Student: The target is a eukaryotic thioredoxin domain-containing protein, possibly just one domain of it: MGGCVGKVLLLFDQSRRDEEEKLDYKGGNVHIINSKEIWDQKIAEANRDGKTVVANFSASWCGPCRVIAPIYAEMSKTYPQLMFLTIDVDDLVDFSSSWDIRATPTFFFLKDGQQVDKLVGANKPELEKKVQAIANNS

The starting binder is a nanobody: QVQLVESGGGLVQAGGSLRLSCAASGSTGSLGLMGWYRQAPGKQRDFLAVIMRVGGADYADSVKGRFTISRDNAKNTAYLQMNSLKVEDTAVYYCAANTKSRPSVVYWGQGTQVTVSS

Co-folded model of the target and the binder:
């Protein structure tokens, strides 16, 4: 499952079924970041608690983002030693631009204020591998 | 409701350049992706380029390296810079956009003619 850039608009059939599928983080411990202030607060919290952060830059128009969202939510429960964040790139355009987001989803792994890994695209096996690796190191 | 109006089309010699603009008006507060398509006579409408609000862009292989999409979010306007134009680029060029709230609903402009002469 690859990332989303652009090709989503190649569909000429405007099926409403795709519109009705939302990014579903229900049942998990995923923190929705809707401002730079909340981002700063959560990063400071993670640093105080010694937690590595997984940050998911996502978009509502992105099919792979919708597929990975419930998996991401399940991981947030499986690995309570990590902090799971999600950012909608269209809600925080300037902030997301500063992270050089070229495709969604893009996952950053942050420890003590530094990026320690990155994954572009909705590759479930690779995401699980990376999450497990950083959970074992925290 | 979102209305899209293309401009900048016209007649150009092969090897030349054109810049198309697409201005969005109406309920534009939640514009999402903006993109460009084209349709030559007797052919299906082809994808050319698309751009995210954050600036990430993608292109059809047939135009990669020659065409550049950009956008000005404050003006709700997308641009298509077309360089090294070929006769086969002759088509009606259409702007498309969606909104964050209804991303599978695609709004289309009326199109602008681009004619590349040899």
């Amino acid at each position: 499952m690859g990332g989303c850039v652009g090709k989503v608009l190649l569909l000429f059939d405007q099926s409403r079924r795709d519109e009705e599928e939302k990014l579903d983080y229900k049942g998990g411990n995923v923190h929705i970041i809707n401002s730079k202030e909340i981002w700063d607060q959560k990063i400071a919290e993670a640093n105080r608690d010694g937690k590595t952060v997984v940050a998911n830059f996502s978009a509502s128009w992105c099919g792979p983002c919708r597929v990975i969202a419930p998996i991401y939510a399940e991981m947030s429960k499986t690995y309570p030693q990590l902090m799971f964040l999600t950012i909608d790139v269209d809600d925080l355009v300037d902030f997301s631009s500063s992270w050089d987001i070229r495709a969604t989803p893009t996952f950053f792994f942050l420890k003590d204020g530094q990026q320690v890994d990155k994954l572009v695209g909705a590759n479930k096996p690779e995401l699980e591998k990376k999450v497990q690796a950083i959970a074992n190191n925290s | 409701q979102v209305q899209l109006v293309e401009s900048g089309g016209g007649l150009v010699q092969a090897g030349g350049s054109l810049r198309l603009s697409c201005a969005a008006s109406g309920s534009t507060g939640s514009l999402g992706l903006m993109g460009w398509y084209r349709q030559a006579p007797g052919k299906q409408r082809d994808f050319l380029a698309v751009i995210m609000r954050v600036g990430g862009a993608d292109y059809a292989d047939s135009v990669k390296g020659r065409f550049t999409i950009s956008r000005d979010n404050a003006k709700n306007t997308a641009y298509l810079q077309m360089n090294s134009l070929k006769v086969e680029d002759t088509a009606v060029y259409y702007c498309a956009a969606n909104t964050k709230s209804r991303p599978s609903v695609v709004y289309w402009g009326q199109g602008t003619q681009v004619t590349v002469s040899s």

Where do they meet?

Tutor: All structures and mutation effects here come from a prediction model, not from measurement. Numbering is sequential along each chain, not by an antibody scheme. The nanobody's framework covers a greasy target stretch including Leu9, Leu10 and Phe12. Its CDR loops reach the target's Trp61, Val89, Val93 and acidic Asp90 and Asp91.

Student: How does the candidate L33K, in CDR1, fare?

Tutor: It is a poorer predicted binder. Leu33 rests against the target's Leu9 and Trp61, whereas lysine leaves the model without a reliable binding arrangement. A charge probably suits those nonpolar neighbours badly.

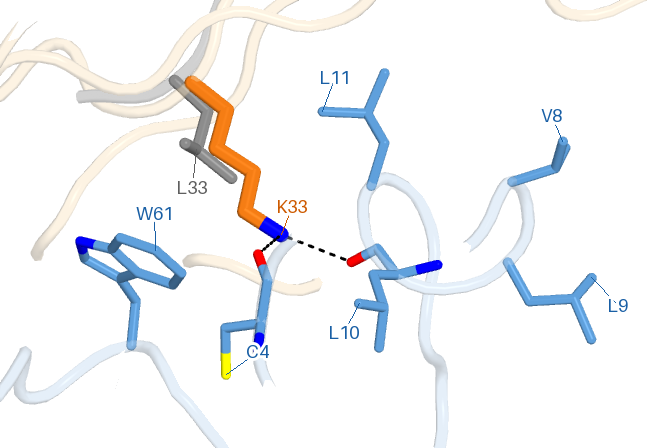
L33K near target Leu9 and Trp61, with the old side chain gray, the new one orange and target residues blue. These views use one predicted model apiece and draw its polar contacts as dashes; the description keeps to bonds found in a majority of the models.

Student: And G55T, in CDR2?

Tutor: A predicted loss. Gly55 has no consistent target contact, yet with threonine the nanobody cannot be placed confidently. The loop may need glycine's small size or backbone freedom.

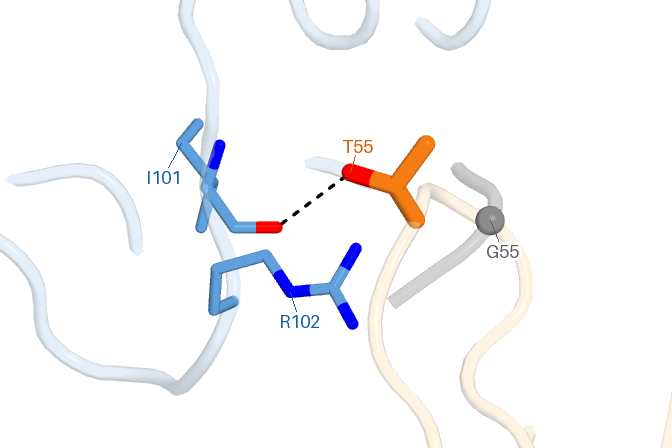
G55T beside target Ile101 and Arg102.

Student: What about V105H, in CDR3?

Tutor: That is predicted to strengthen binding, and it becomes the incumbent. Valine grazes the target's Gln14, and histidine only grazes Asp18. The binder also loses Val54's backbone hydrogen bond to target Ser97 and Trp108's packing against target Phe12, so the contacts don't explain the gain.

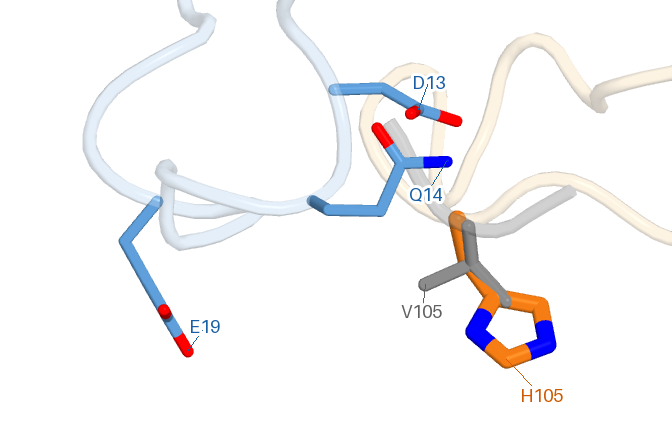
V105H with target Asp13, Gln14 and Glu19.

Student: What does G32V do in CDR1?

Tutor: It makes a better predicted binder and is kept. Glycine has no lasting contact, while valine nestles against the target's Trp61 and Asp90. Filling space beside the tryptophan ring plausibly outweighs the contacts lost between binder Met52 and target Val5, and binder Ser104 and target Arg16.

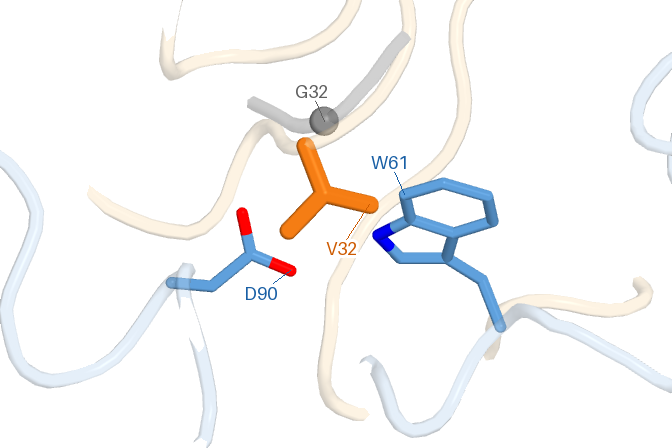
G32V beside target Trp61 and Asp90.

Student: How about S104D, in CDR3?

Tutor: Predicted binding is essentially unchanged, so serine stays. Its hydrogen bond to the target's Glu21 gives way to a salt bridge with the target's Arg66, apparently an even trade.

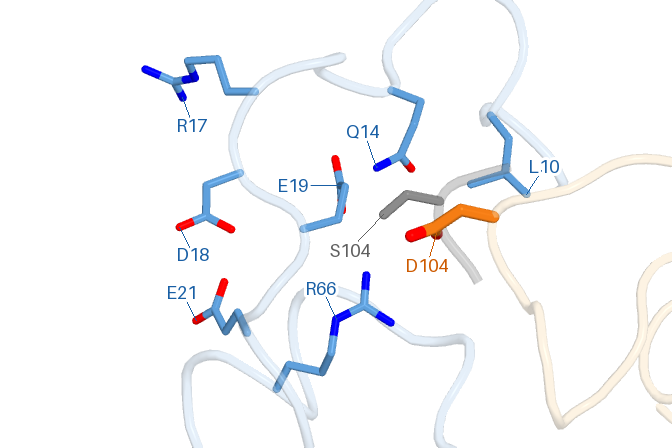
S104D among target residues including Asp18, Glu21 and Arg66.

Student: And R53H, in CDR2?

Tutor: It is predicted to weaken binding. Both side chains lie against the target's Val93, and the binder even gains contacts elsewhere, including Ser104's hydrogen bond to the backbone of target Arg16. The contacts leave the loss unexplained, though arginine's positive charge may suit the target's nearby Asp90.

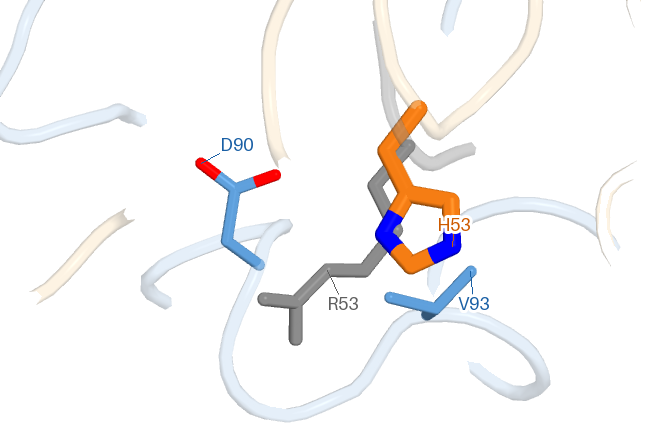
R53H near target Asp90 and Val93.

Student: What happens with V54T, next door?

Tutor: A predicted gain, giving a new incumbent. Valine leans on the target's Val89 and Val93; threonine instead hydrogen-bonds to the backbone of target Ile101. The binder's Gly55 also gains a backbone hydrogen bond to target Arg102. A hydroxyl on a similarly sized side chain seems to anchor the loop.

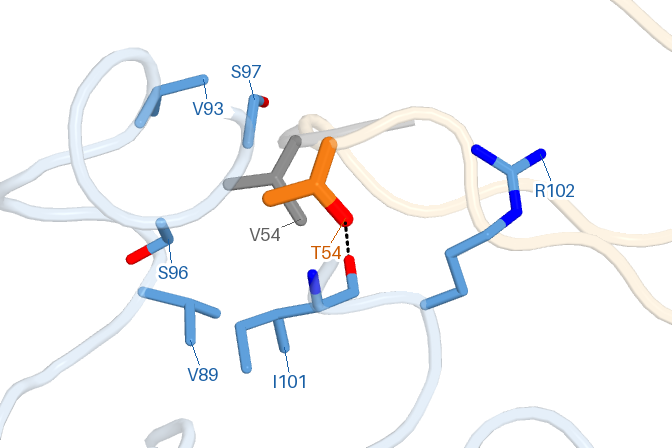
V54T with target Val89, Val93, Ile101 and Arg102.

Student: And M52H, also in CDR2?

Tutor: The predicted loss is large. Met52 fits against the target's Trp61 and Arg102, but histidine yields no dependable model of the complex. Perhaps a rigid ring cannot follow the path of methionine's flexible chain.

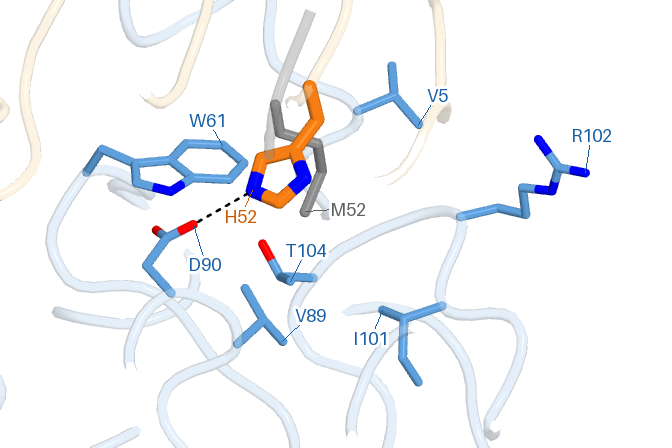
M52H among target residues including Trp61 and Arg102.

Student: What about S101D, in CDR3?

Tutor: It makes no real difference to predicted binding and is not kept. Serine just brushes the target's Asp18, and aspartate finds no regular partner. The binder's Arg102 gains a salt bridge to that Asp18, without evident benefit.

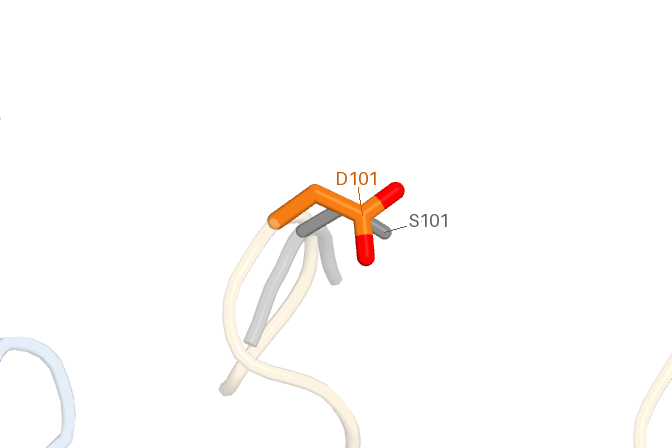
S101D, with no target residue near enough to draw.

Student: How does V106I fare, further along CDR3?

Tutor: It is level with the incumbent in predicted binding, so valine remains. Valine touches the target's Leu11; isoleucine meets Phe12 and Gln14 instead, while the binder's Trp108 loses its hold on Phe12. The packing seems merely redistributed.

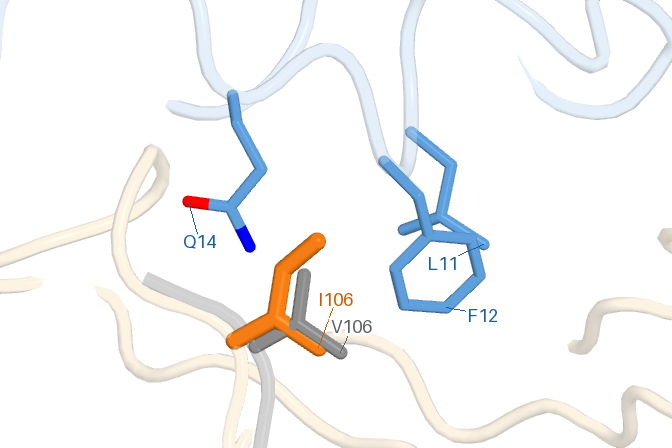
V106I beside target Leu11, Phe12 and Gln14.

Student: And S101E?

Tutor: Predicted binding hardly moves, and serine stays. Glutamate gives up the faint touch on target Asp18 and, despite being longer than aspartate, finds no stable contact either. This side chain probably contributes little.

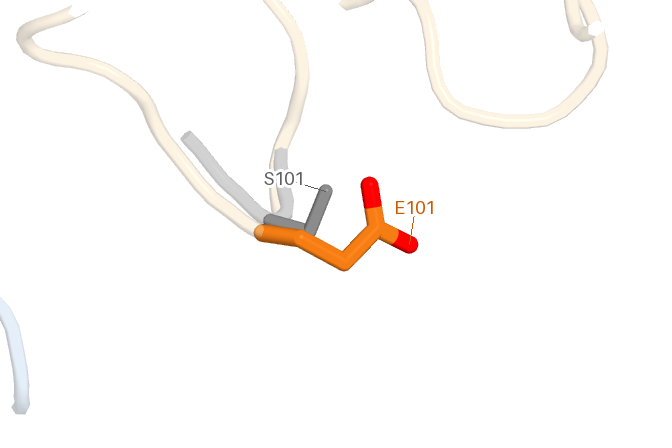
S101E, with no target residue within drawing range.

Student: What does A96V do at the base of CDR3?

Tutor: It gives a poorer predicted binder. Alanine has no persistent contact; valine reaches the target's Phe12, but the nanobody shifts. The binder's Leu33 gains contact with target Phe12, and its Ser101 with target Glu21. However, its Val32 and Arg53 leave target Asp90, and its Lys100 loses a salt bridge to target Asp88. The added bulk seems to pull it away from the acidic patch.

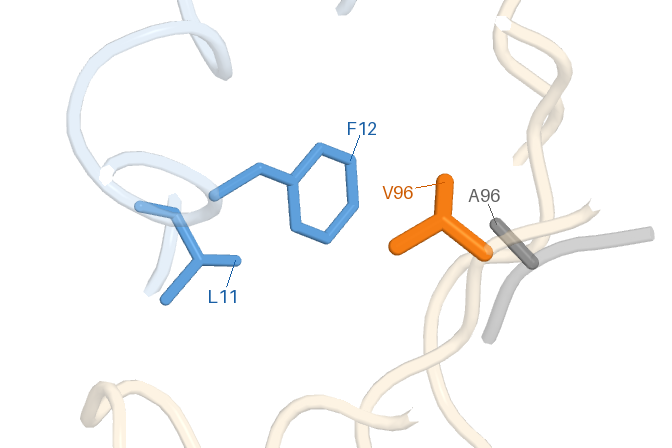
A96V near target Leu11 and Phe12.

Student: And K100P, in CDR3?

Tutor: This is predicted to weaken binding sharply. Lysine forms salt bridges with the target's Asp88 and Asp91, while proline makes no sustained contact, and binder Trp108 comes off target Phe12. Losing the charge is a likely cause, though proline may also distort the loop.

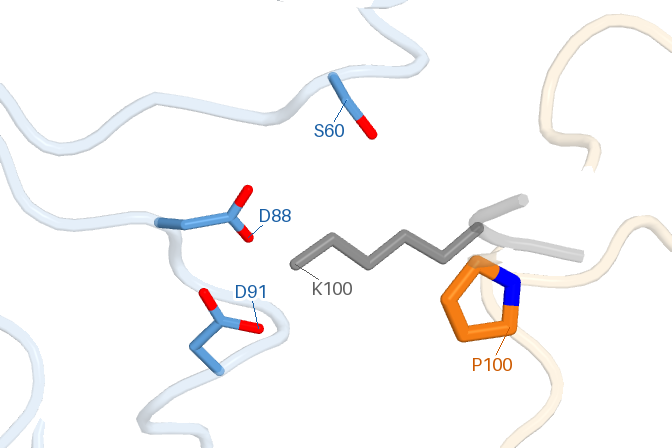
K100P with target Ser60, Asp88 and Asp91.

Student: What about G56D, in CDR2?

Tutor: It is a much poorer predicted binder. Glycine skims the target's Val5 and Arg102; with aspartate, no convincing placement emerges. Despite the nearby positive charge, there may be no room, or the turn may require glycine.

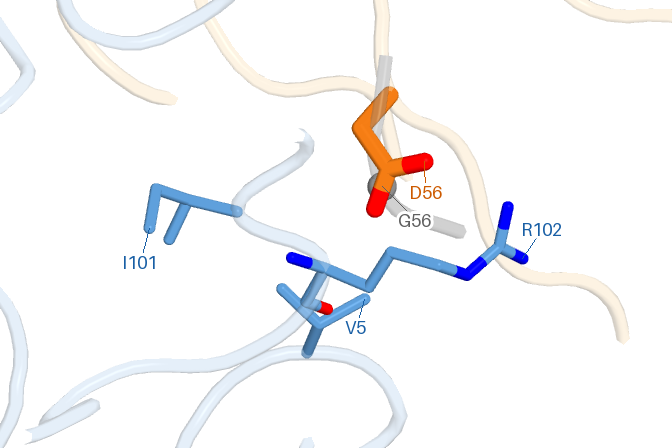
G56D near target Val5, Ile101 and Arg102.

Student: And M52F?

Tutor: A large predicted loss. In place of methionine's packing against target Trp61 and Arg102, phenylalanine leaves the whole docking uncertain. Since both a polar and a nonpolar ring fare badly here, shape probably matters more than greasiness alone.

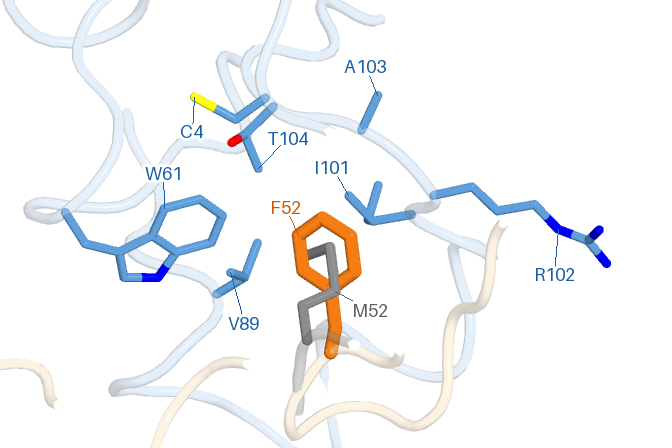
M52F among target residues including Trp61, Val89 and Arg102.

Student: Which design comes out best overall?

Tutor: The one combining V105H, G32V and V54T: QVQLVESGGGLVQAGGSLRLSCAASGSTGSLVLMGWYRQAPGKQRDFLAVIMRTGGADYADSVKGRFTISRDNAKNTAYLQMNSLKVEDTAVYYCAANTKSRPSHVYWGQGTQVTVSS

It is a far better predicted binder than the start, although its modelled interface is only moderately confident.

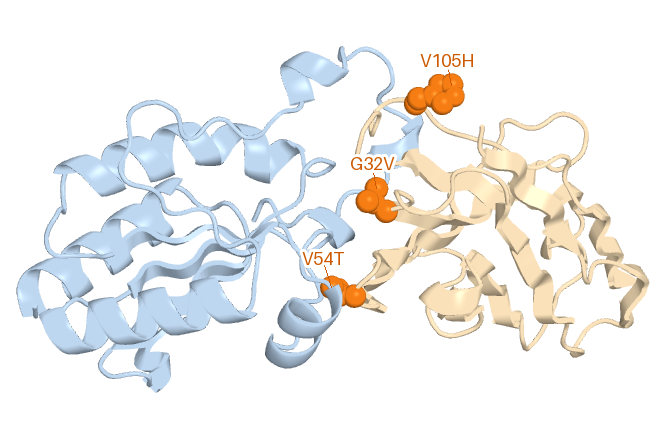
The final complex, with the target pale blue, the binder pale orange and the changed side chains as orange spheres.

Student: So what does this target want from a binder?

Tutor: The predictions favor nonpolar side chains around its Trp61: the binder's Val32, Leu33 and flexible Met52. Its acidic patch of Asp88, Asp90 and Asp91 suits the binder's positive Lys100 and Arg53. Its Ile101 and Arg102 offer hydrogen bonds to a small hydroxyl side chain at binder position 54 and the backbone of Gly55.

In the final model, the binder's Tyr37, Val106 and Trp108 also cover target Leu11 and Phe12, and its Ser104 hydrogen-bonds to target Asp18 and Glu21, though none of these is shown to be essential. Histidine is favored over valine at binder position 105, for unclear reasons.

On the binder, the predictions argue against lysine at 33, rings at 52, histidine at 53, extra bulk at 96, proline at 100, and replacing the glycines at 55 and 56, even though those glycines have no side chain to offer the target.